How does a binder grip a surface where greasy side chains, acidic groups and bare backbone lie close together? That is the problem posed by this site on a regulatory protein from Carbonactinospora thermoautotrophica: nonpolar atoms gain from burial, while polar ones need partners to replace the water they lose.

The target sequence: MRYIPVDTSAMTFVAMGGAKPKIKDPKTGEVRVTEDGRTLYTVVLMAIRDDEGEQVKVTVAASEPPVFRAGMPVRVEGLEAFGWETKDPRTGELRHGIAFRAASITPLAAAVKGAA

The starting binder, a nanobody of 125 residues: QVQLVETGGGLVQTGGSLRLSCKASGRLTSNTLIGWFRQAPGKERDFVAKIFWSVPVATYADSVKGRFTISRDNASNMVYLLMNNLKPEDTAVYYCAALVVRINPDGYAELYKYWGQGTQVTVSS

Here is the predicted structure of the unmutated complex.
């Protein structure tokens, strides 16, 4: 799997809801955790470039649950895209898509304090 | 529903300055960005700058960074574009825009766009 950096310099991001733990095992509710002990979360964002918007789902690791709400402006750093492919175990059909991860997602109001 | 009216366009010499104003009528929320776009004759509309309504954080096109400043006054429903060190390539019709993120109950999001009528900026050599 290759990670492709996404140029976000012309993009603006708005959270569309709260962060959700990324589930590893639906039966037990076990969440995905990084080797350094951070939990993986998914956040749905509106990515806005110029006057065009696109809904994107982004994975981020955090030590504590991020606090986002619908409509909240956020800063996204270290955004990367990667392709995935898997075989559907029930049908044998190949499935593929593009997933996104970020190094950080922070509320924009918090990101600007002390910067004035 | 947002209505936008631009003012402050005009003729200015290279190196000069202008300040554009955009008066918004209607309800502006934390889901709103206000921005400026421009269109020169025979060219596509280009992004210039935008700012969140709720947080004073702006994004600029590379071609205007360091020369243009966007700001807003929440109390008066105004957004401004201060344009310094103007160049002939800045000549265009400048449009104010409101970009409103709407999040539907079903989880779909839409970006609603509202445009002003435009104001002409002409930078002479």
């Amino acid at each position: 799997m290759r990670y492709i950096p996404v140029d976000t310099s012309a993009m603006t991001f708005v959270a569309m809801g709260g962060a959700k733990p990324k589930i590893k095992d639906p039966k037990t509710g076990e969440v995905r955790v990084t080797e350094d002990g951070r939990t993986l979360y998914t956040v749905v964002l509106m990515a806005i470039r110029d006057d065009e918007g696109e809904q994107v789902k982004v994975t981020v690791a955090a030590s504590e649950p991020p606090v986002f709400r619908a409509g909240m402006p956020v800063r996204v750093e270290g955004l990367e895209a990667f392709g995935w492919e898997t075989k559907d175990p029930r049908t044998g059909e190949l499935r593929h898509g593009i997933a996104f991860r970020a190094a950080s997602i922070t509320p924009l109001a918090a990101a600007v304090k002390g910067a004035a | 529903q947002v209505q936008l009216v631009e003012t402050g366009g005009g003729l200015v010499q290279t190196g000069g300055s202008l300040r554009l104003s955009c008066k918004a009528s209607g309800r502006l929320t934390s889901n709103t960005l206000i921005g400026w776009f421009r269109q020169a004759p025979g060219k596509e509309r280009d992004f210039v700058a935008k700012i969140f309504w709720s947080v004073p954080v702006a994004t600029y096109a590379d071609s205007v960074k360091g020369r243009f400043t966007i700001s807003r006054d929440n109390a008066s429903n105004m957004v401004y574009l201060l344009m310094n060190n103007l160049k002939p390539e800045d000549t265009a019709v400048y449009y104010c825009a409101a970009l409103v993120v709407r999040i539907n109950p079903d989880g779909y999001a839409e970006l609603y766009k509202y445009w002003g009528q435009g104001t002409q900026v002409t930078v002479s050599s």

Every structure and outcome here is computed, with predicted complexes judged at their interface and nothing measured. Numbering runs sequentially along each chain, following no antibody scheme. Each mutant is made from the template, the best design so far.

Problem. Are S30T, F52I and E110V predicted to make the binder bind better? Its F52, in CDR2, rests against target T12, V14, P73 and L108. S30 in CDR1 grazes target G71 and P73, and E110 in CDR3 grazes target M46.

Solution. No, predicted binding stays about the same, and the template stands. I52 keeps only target T12 and P73, binder V57 loses target V112, and T30 and V110 remain peripheral. A smaller hydrophobe at 52 seems tolerable in this company.

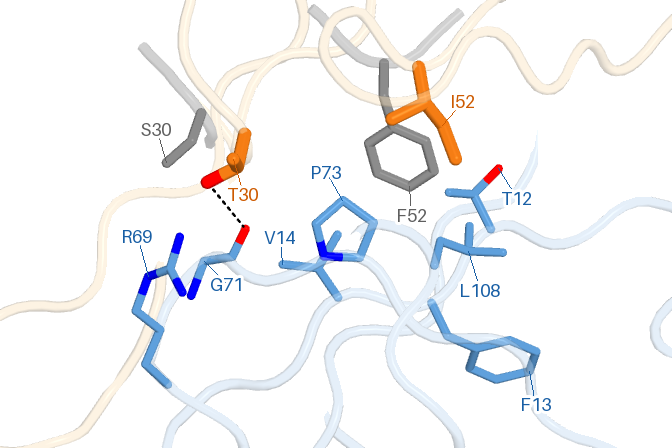
F52I and S30T near target T12, V14, G71 and P73, with old side chains gray, new ones orange and target residues blue. In every panel, a dashed line is a polar contact in that particular model; the text counts only contacts that most of the models share.

Problem. Could P105D give the binder a tighter modelled hold? P105, in CDR3, has no lasting contact with the target.

Solution. Yes, a tighter hold is predicted, and this becomes the template. D105 finds no steady partner either, but binder S30 gains a hydrogen bond to the target G71 backbone and V101 reaches target M16, while I103 leaves target A70. Removing proline's ring may let the loop settle differently.

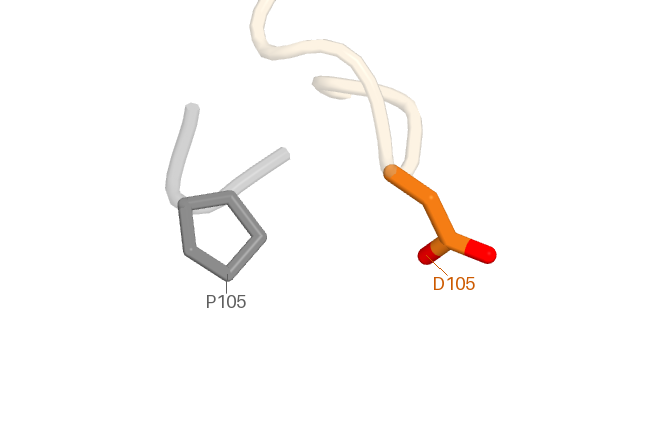
P105D, with the old binder laid onto the new pose and no target residue close enough to draw.

Problem. Gain, loss or no change from K50E and V57T? In CDR2, K50 lies against target T12 and V57 against target L108.

Solution. A large predicted loss, with no reliable placement of the binder. Glutamate may be repelled by target D50, and threonine brings a hydroxyl to a nonpolar contact. Either could be responsible.

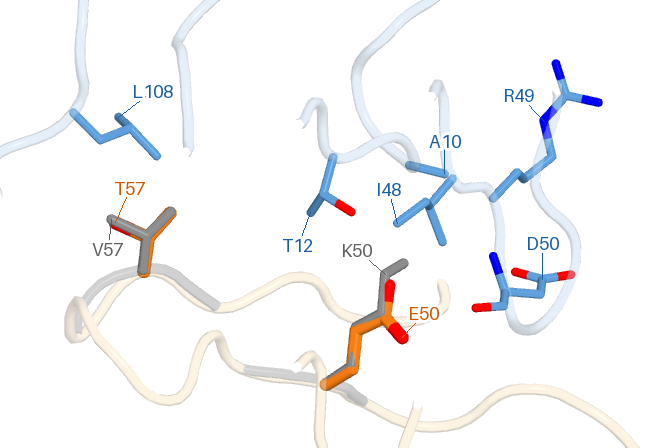
K50E and V57T laid onto the earlier pose, near target T12, D50 and L108.

Problem. Does L33I enhance computed binding? L33, in CDR1, sits against target T12.

Solution. No, it reduces predicted binding. I33 only brushes target T12, V14 and I48. The two residues are isomers, so shape is the likely cause: isoleucine branches nearer the backbone and fills the space differently.

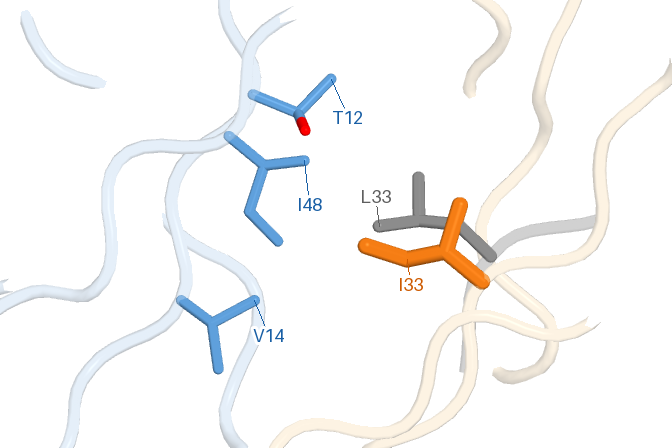
L33I beside target T12, V14 and I48.

Problem. What do S30L and S54N do to the interaction? Binder S30 hydrogen-bonds to the target G71 backbone, and S54 in CDR2 skims target P73.

Solution. They loosen the modelled interaction greatly. L30 now meets target G114, N54 grazes target V112, and binder K50 loses target T12. Leucine's side chain cannot replace serine's hydrogen bond, which may be part of the cost.

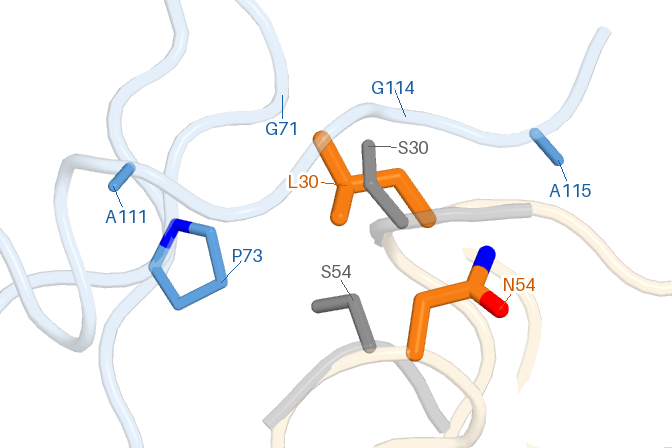
S30L and S54N with target G71, P73 and G114.

Problem. Do K50R and E110H favour modelled binding or disfavour it? Binder K50 touches target T12, while E110 just reaches target M46.

Solution. Neither, the prediction suggests, so the template stays. R50 hydrogen-bonds to target T12 and the backbone of A10, I48 and D50, and binder T59 also bonds to T12. H110 remains marginal. Meanwhile binder S30 loses target G71 and V55 loses target L108, so gains and losses may cancel.

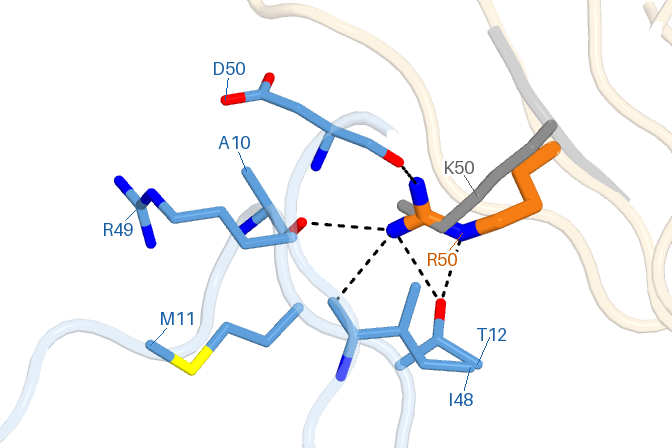
K50R among target A10, T12, I48 and D50.

Problem. Is E110S alone expected to improve binding? Again, binder E110 makes only glancing contact with target M46.

Solution. No, it is predicted to bind worse. S110 touches that methionine just as lightly, binder I103 regains target A70, and S30 loses its bond to target G71. The previous mutant loses that bond with no net cost, so the contacts do not settle the cause.

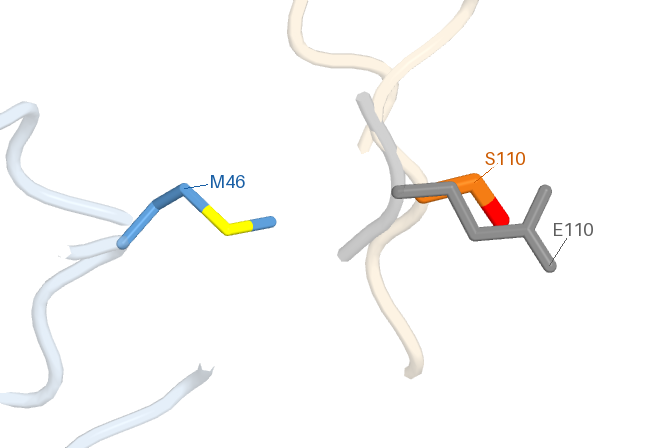
E110S beside target M46.

Problem. Could F52D with I103F tighten the predicted hold? Binder F52 covers target T12, V14, P73 and L108, and I103 in CDR3 leans on target M16.

Solution. No, the computed hold is far looser, and no dependable pose emerges. Burying aspartate against a mostly nonpolar patch is probably costly, though the bulkier F103 may contribute.

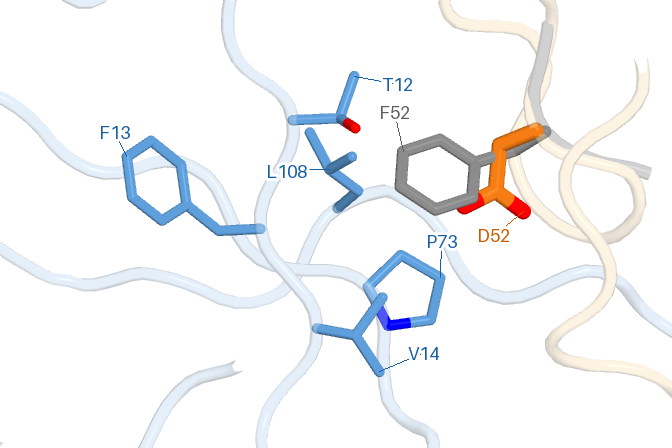
F52D laid onto the earlier pose, near target T12, V14, P73 and L108.

Problem. Is it gain, loss or no change for L33A, F52S and I103R? Binder L33 touches target T12, F52 the patch around target P73, and I103 target M16.

Solution. A heavy predicted loss, leaving the binder's position uncertain. Three hydrophobic side chains become small, polar or charged at once, plausibly stripping away packing, but we cannot apportion the blame.

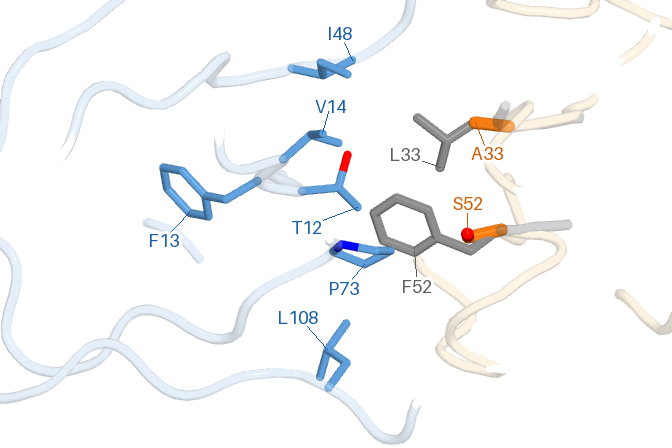
F52S and L33A laid onto the earlier pose, near target T12, V14, I48 and P73.

Problem. Does the L33Y mutant enhance computed binding? An aromatic ring replaces the binder leucine that meets target T12.

Solution. No, it sharply reduces predicted binding, and the complex cannot be modelled with confidence. Tyrosine may be too large. Taken with L33I, this suggests a position sensitive to shape.

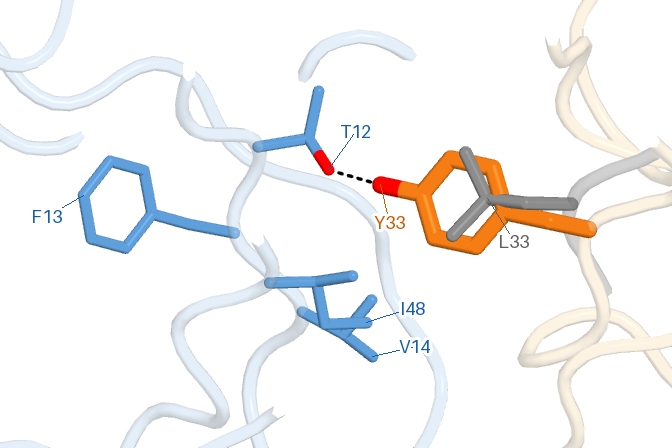
L33Y with target T12, F13, V14 and I48.

Problem. What happens to the interaction with F52Y, Y108F and L111W? Binder F52 occupies the patch around target P73. In CDR3, Y108 brushes target Q55, and L111 lies against target I48 and E52.

Solution. It is predicted to loosen drastically, with no trustworthy pose. The substitutions look mild, yet a buried hydroxyl at 52 or crowding at 111 could be expensive. None is tested alone.

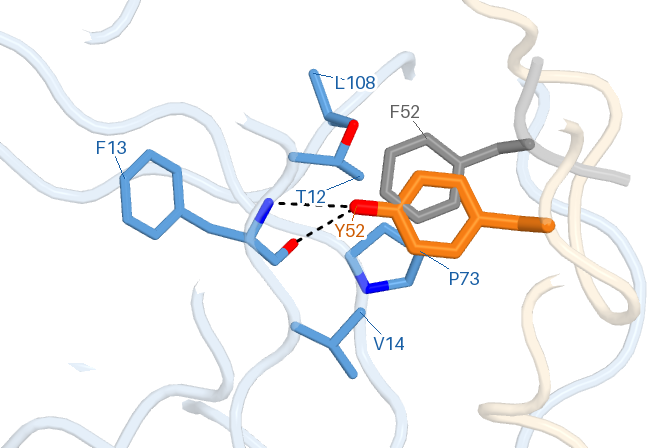
F52Y with target T12, V14, P73 and L108.

Problem. Is modelled binding favoured or disfavoured by T59V and L111Y? T59 in CDR2 contacts target A10, and binder L111 contacts target I48 and E52.

Solution. Strongly disfavoured in the prediction, which yields no settled complex. Both mutants with a large ring at 111 fare badly, hinting at limited room, but both carry other changes, here the loss of threonine's hydroxyl.

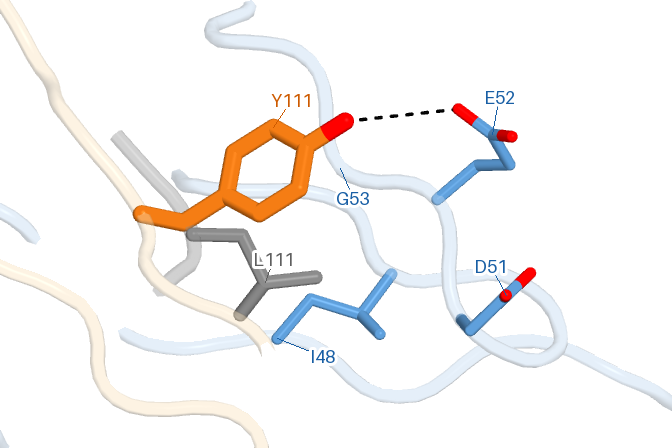
L111Y with target I48, D51, E52 and G53.

Problem. Is V55A expected to make a better binder? V55, in CDR2, nestles against L108 and A109 of a target helix.

Solution. No, predicted binding is far worse. A55 scarcely reaches target L108, and binder S30 loses its bond to target G71. With only two methyl groups removed, the likely lesson is that nonpolar packing against this helix matters.

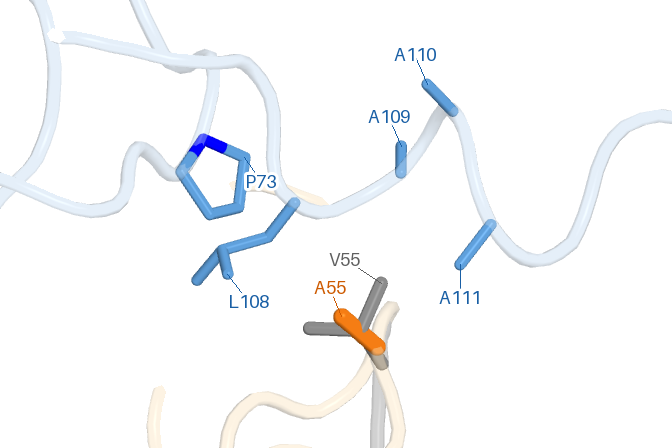
V55A beside target P73, L108 and A109.

Problem. Could S54L give a firmer predicted hold? Binder S54 lightly touches target P73.

Solution. No, a looser hold is expected. L54 merely grazes target A116, while binder S30, V55 and T59 lose target G71, A109 and A10 respectively. The added bulk seems to shift the binder without finding a pocket.

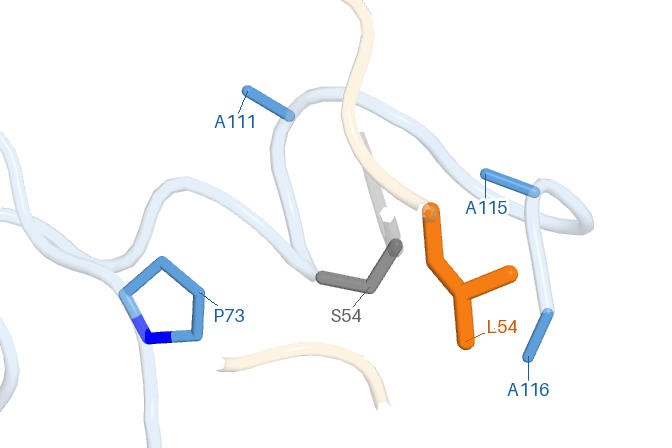
S54L with target P73, A111, A115 and A116.

Problem. Gain, loss or no change from Y108S and A109G in CDR3? Binder Y108 skims target Q55. Binder A109 rests on target M16 and Q55, and its backbone hydrogen-bonds to the latter.

Solution. A predicted gain, and both substitutions enter the template. G109 keeps the hydrogen bond, S108 brushes target M16 and Q55, and binder I103 recovers target A70. Smaller residues may let the loop seat more comfortably.

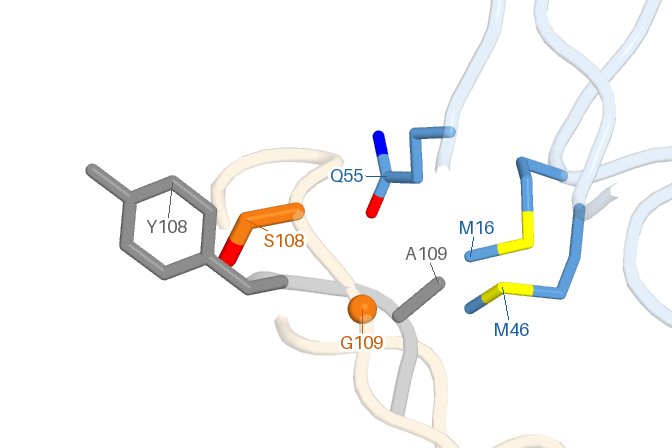
A109G and Y108S with target M16, M46 and Q55.

Problem. Do G109A and K113G enhance modelled binding? The binder G109 backbone bonds to target Q55, and K113 in CDR3 lies against target D51, forming a salt bridge.

Solution. No, they greatly reduce predicted binding and leave the pose unresolved. Earlier templates accommodate alanine at 109, so suspicion falls on removing the salt bridge, although K113G is never isolated.

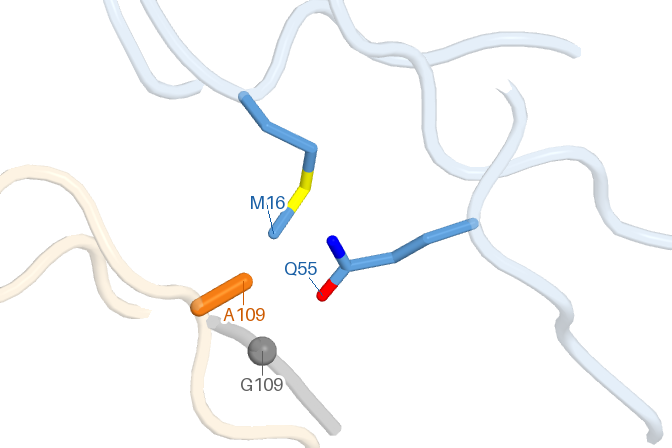
G109A laid onto the earlier pose, near target M16 and Q55.

Problem. What do F52R, V57T and S108G do to the interaction? Binder F52 spans target T12, V14, P73 and L108, V57 shares that leucine, and binder S108 grazes target M16 and Q55.

Solution. They loosen the computed interaction severely, and no convincing pose remains. Charge and polarity at two hydrophobic contacts are a likely cause, though glycine could also make CDR3 too mobile.

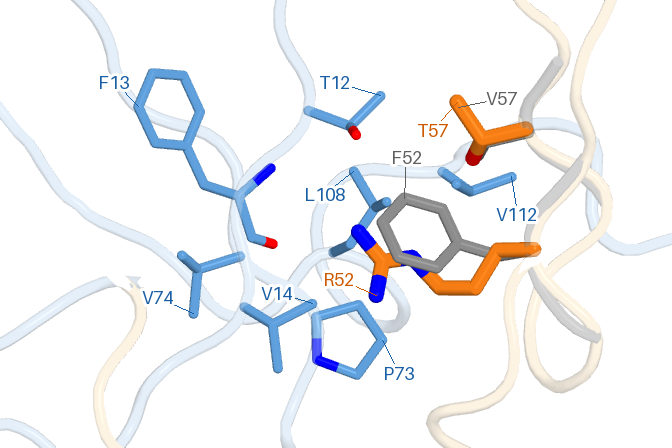
F52R and V57T laid onto the earlier pose, near target V14, P73, L108 and V112.

Problem. Do R102P, E110T and Y112K favour computed binding or disfavour it? In CDR3, R102 just reaches target M16, E110 just reaches target M46, and Y112 has no steady partner.

Solution. They favour it in the prediction, and the template takes all three. P102 packs against target M16 and M46, T110 brushes target M46 and Q55, and K112 stays unpartnered. Backbone hydrogen bonds now join binder N31 to target G71 and binder N104 to target M16, and I103 also meets target G71. In exchange, binder L33 and K50 lose target T12, and F52 loses target V14. Proline may brace the loop for backbone pairing, but the credit belongs to the trio.

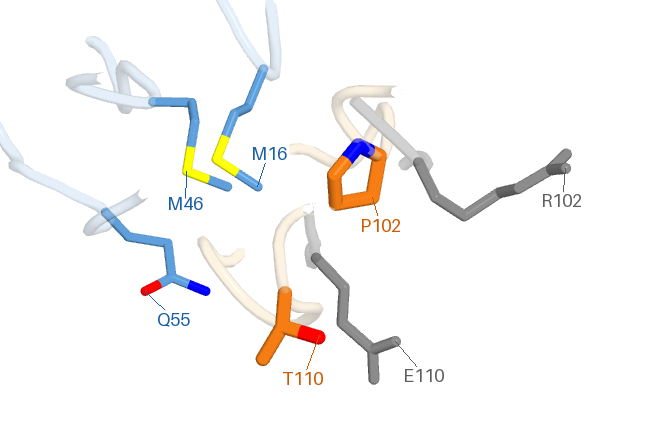
R102P and E110T with target M16, M46 and Q55.

This last template is the best design overall, predicted to bind far better than the start, with a confidently modelled interface. It carries P105D, Y108S, A109G, R102P, E110T and Y112K, all in CDR3.

Its sequence: QVQLVETGGGLVQTGGSLRLSCKASGRLTSNTLIGWFRQAPGKERDFVAKIFWSVPVATYADSVKGRFTISRDNASNMVYLLMNNLKPEDTAVYYCAALVVPINDDGSGTLKKYWGQGTQVTVSS

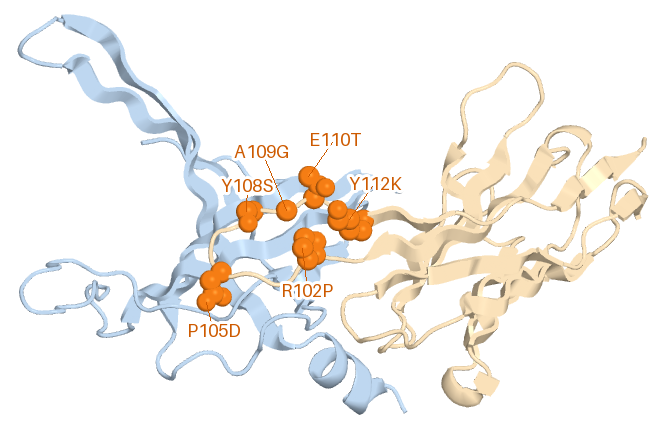
The whole final complex, with the target pale blue, the binder pale orange and side chains that differ from the start as orange spheres.

What, then, does this target want? The predictions favour hydrophobic side chains in CDR2: F52 on target T12, P73 and L108, with V55 and V57 against the target helix. The evidence is cleanest for V55. At the acidic loop, they favour keeping the positive binder K113, which forms salt bridges with target D51 and E52. Around it, binder F37, F47 and L99 cover target D50 and D51, and L111 fits against target I48.

They also favour a CDR3 that combines compact packing with backbone hydrogen bonds. Binder V101, P102 and I103 cover target V14, M16, M46 and A70. N104 and D105 bond to the target backbone from M16 to G18, and binder G107 and G109 bond to target Q55. From CDR1, S30 and N31 hold the backbone of target G71.

The predictions argue against shrinking binder V55, swapping L33 for isoleucine or tyrosine, and placing leucine at 54 or serine at 110. More tentatively, because the substitutions come in groups, they discourage polar or charged residues at 52, threonine at 57, an acid at 50, large rings at 111 and removing the lysine at 113.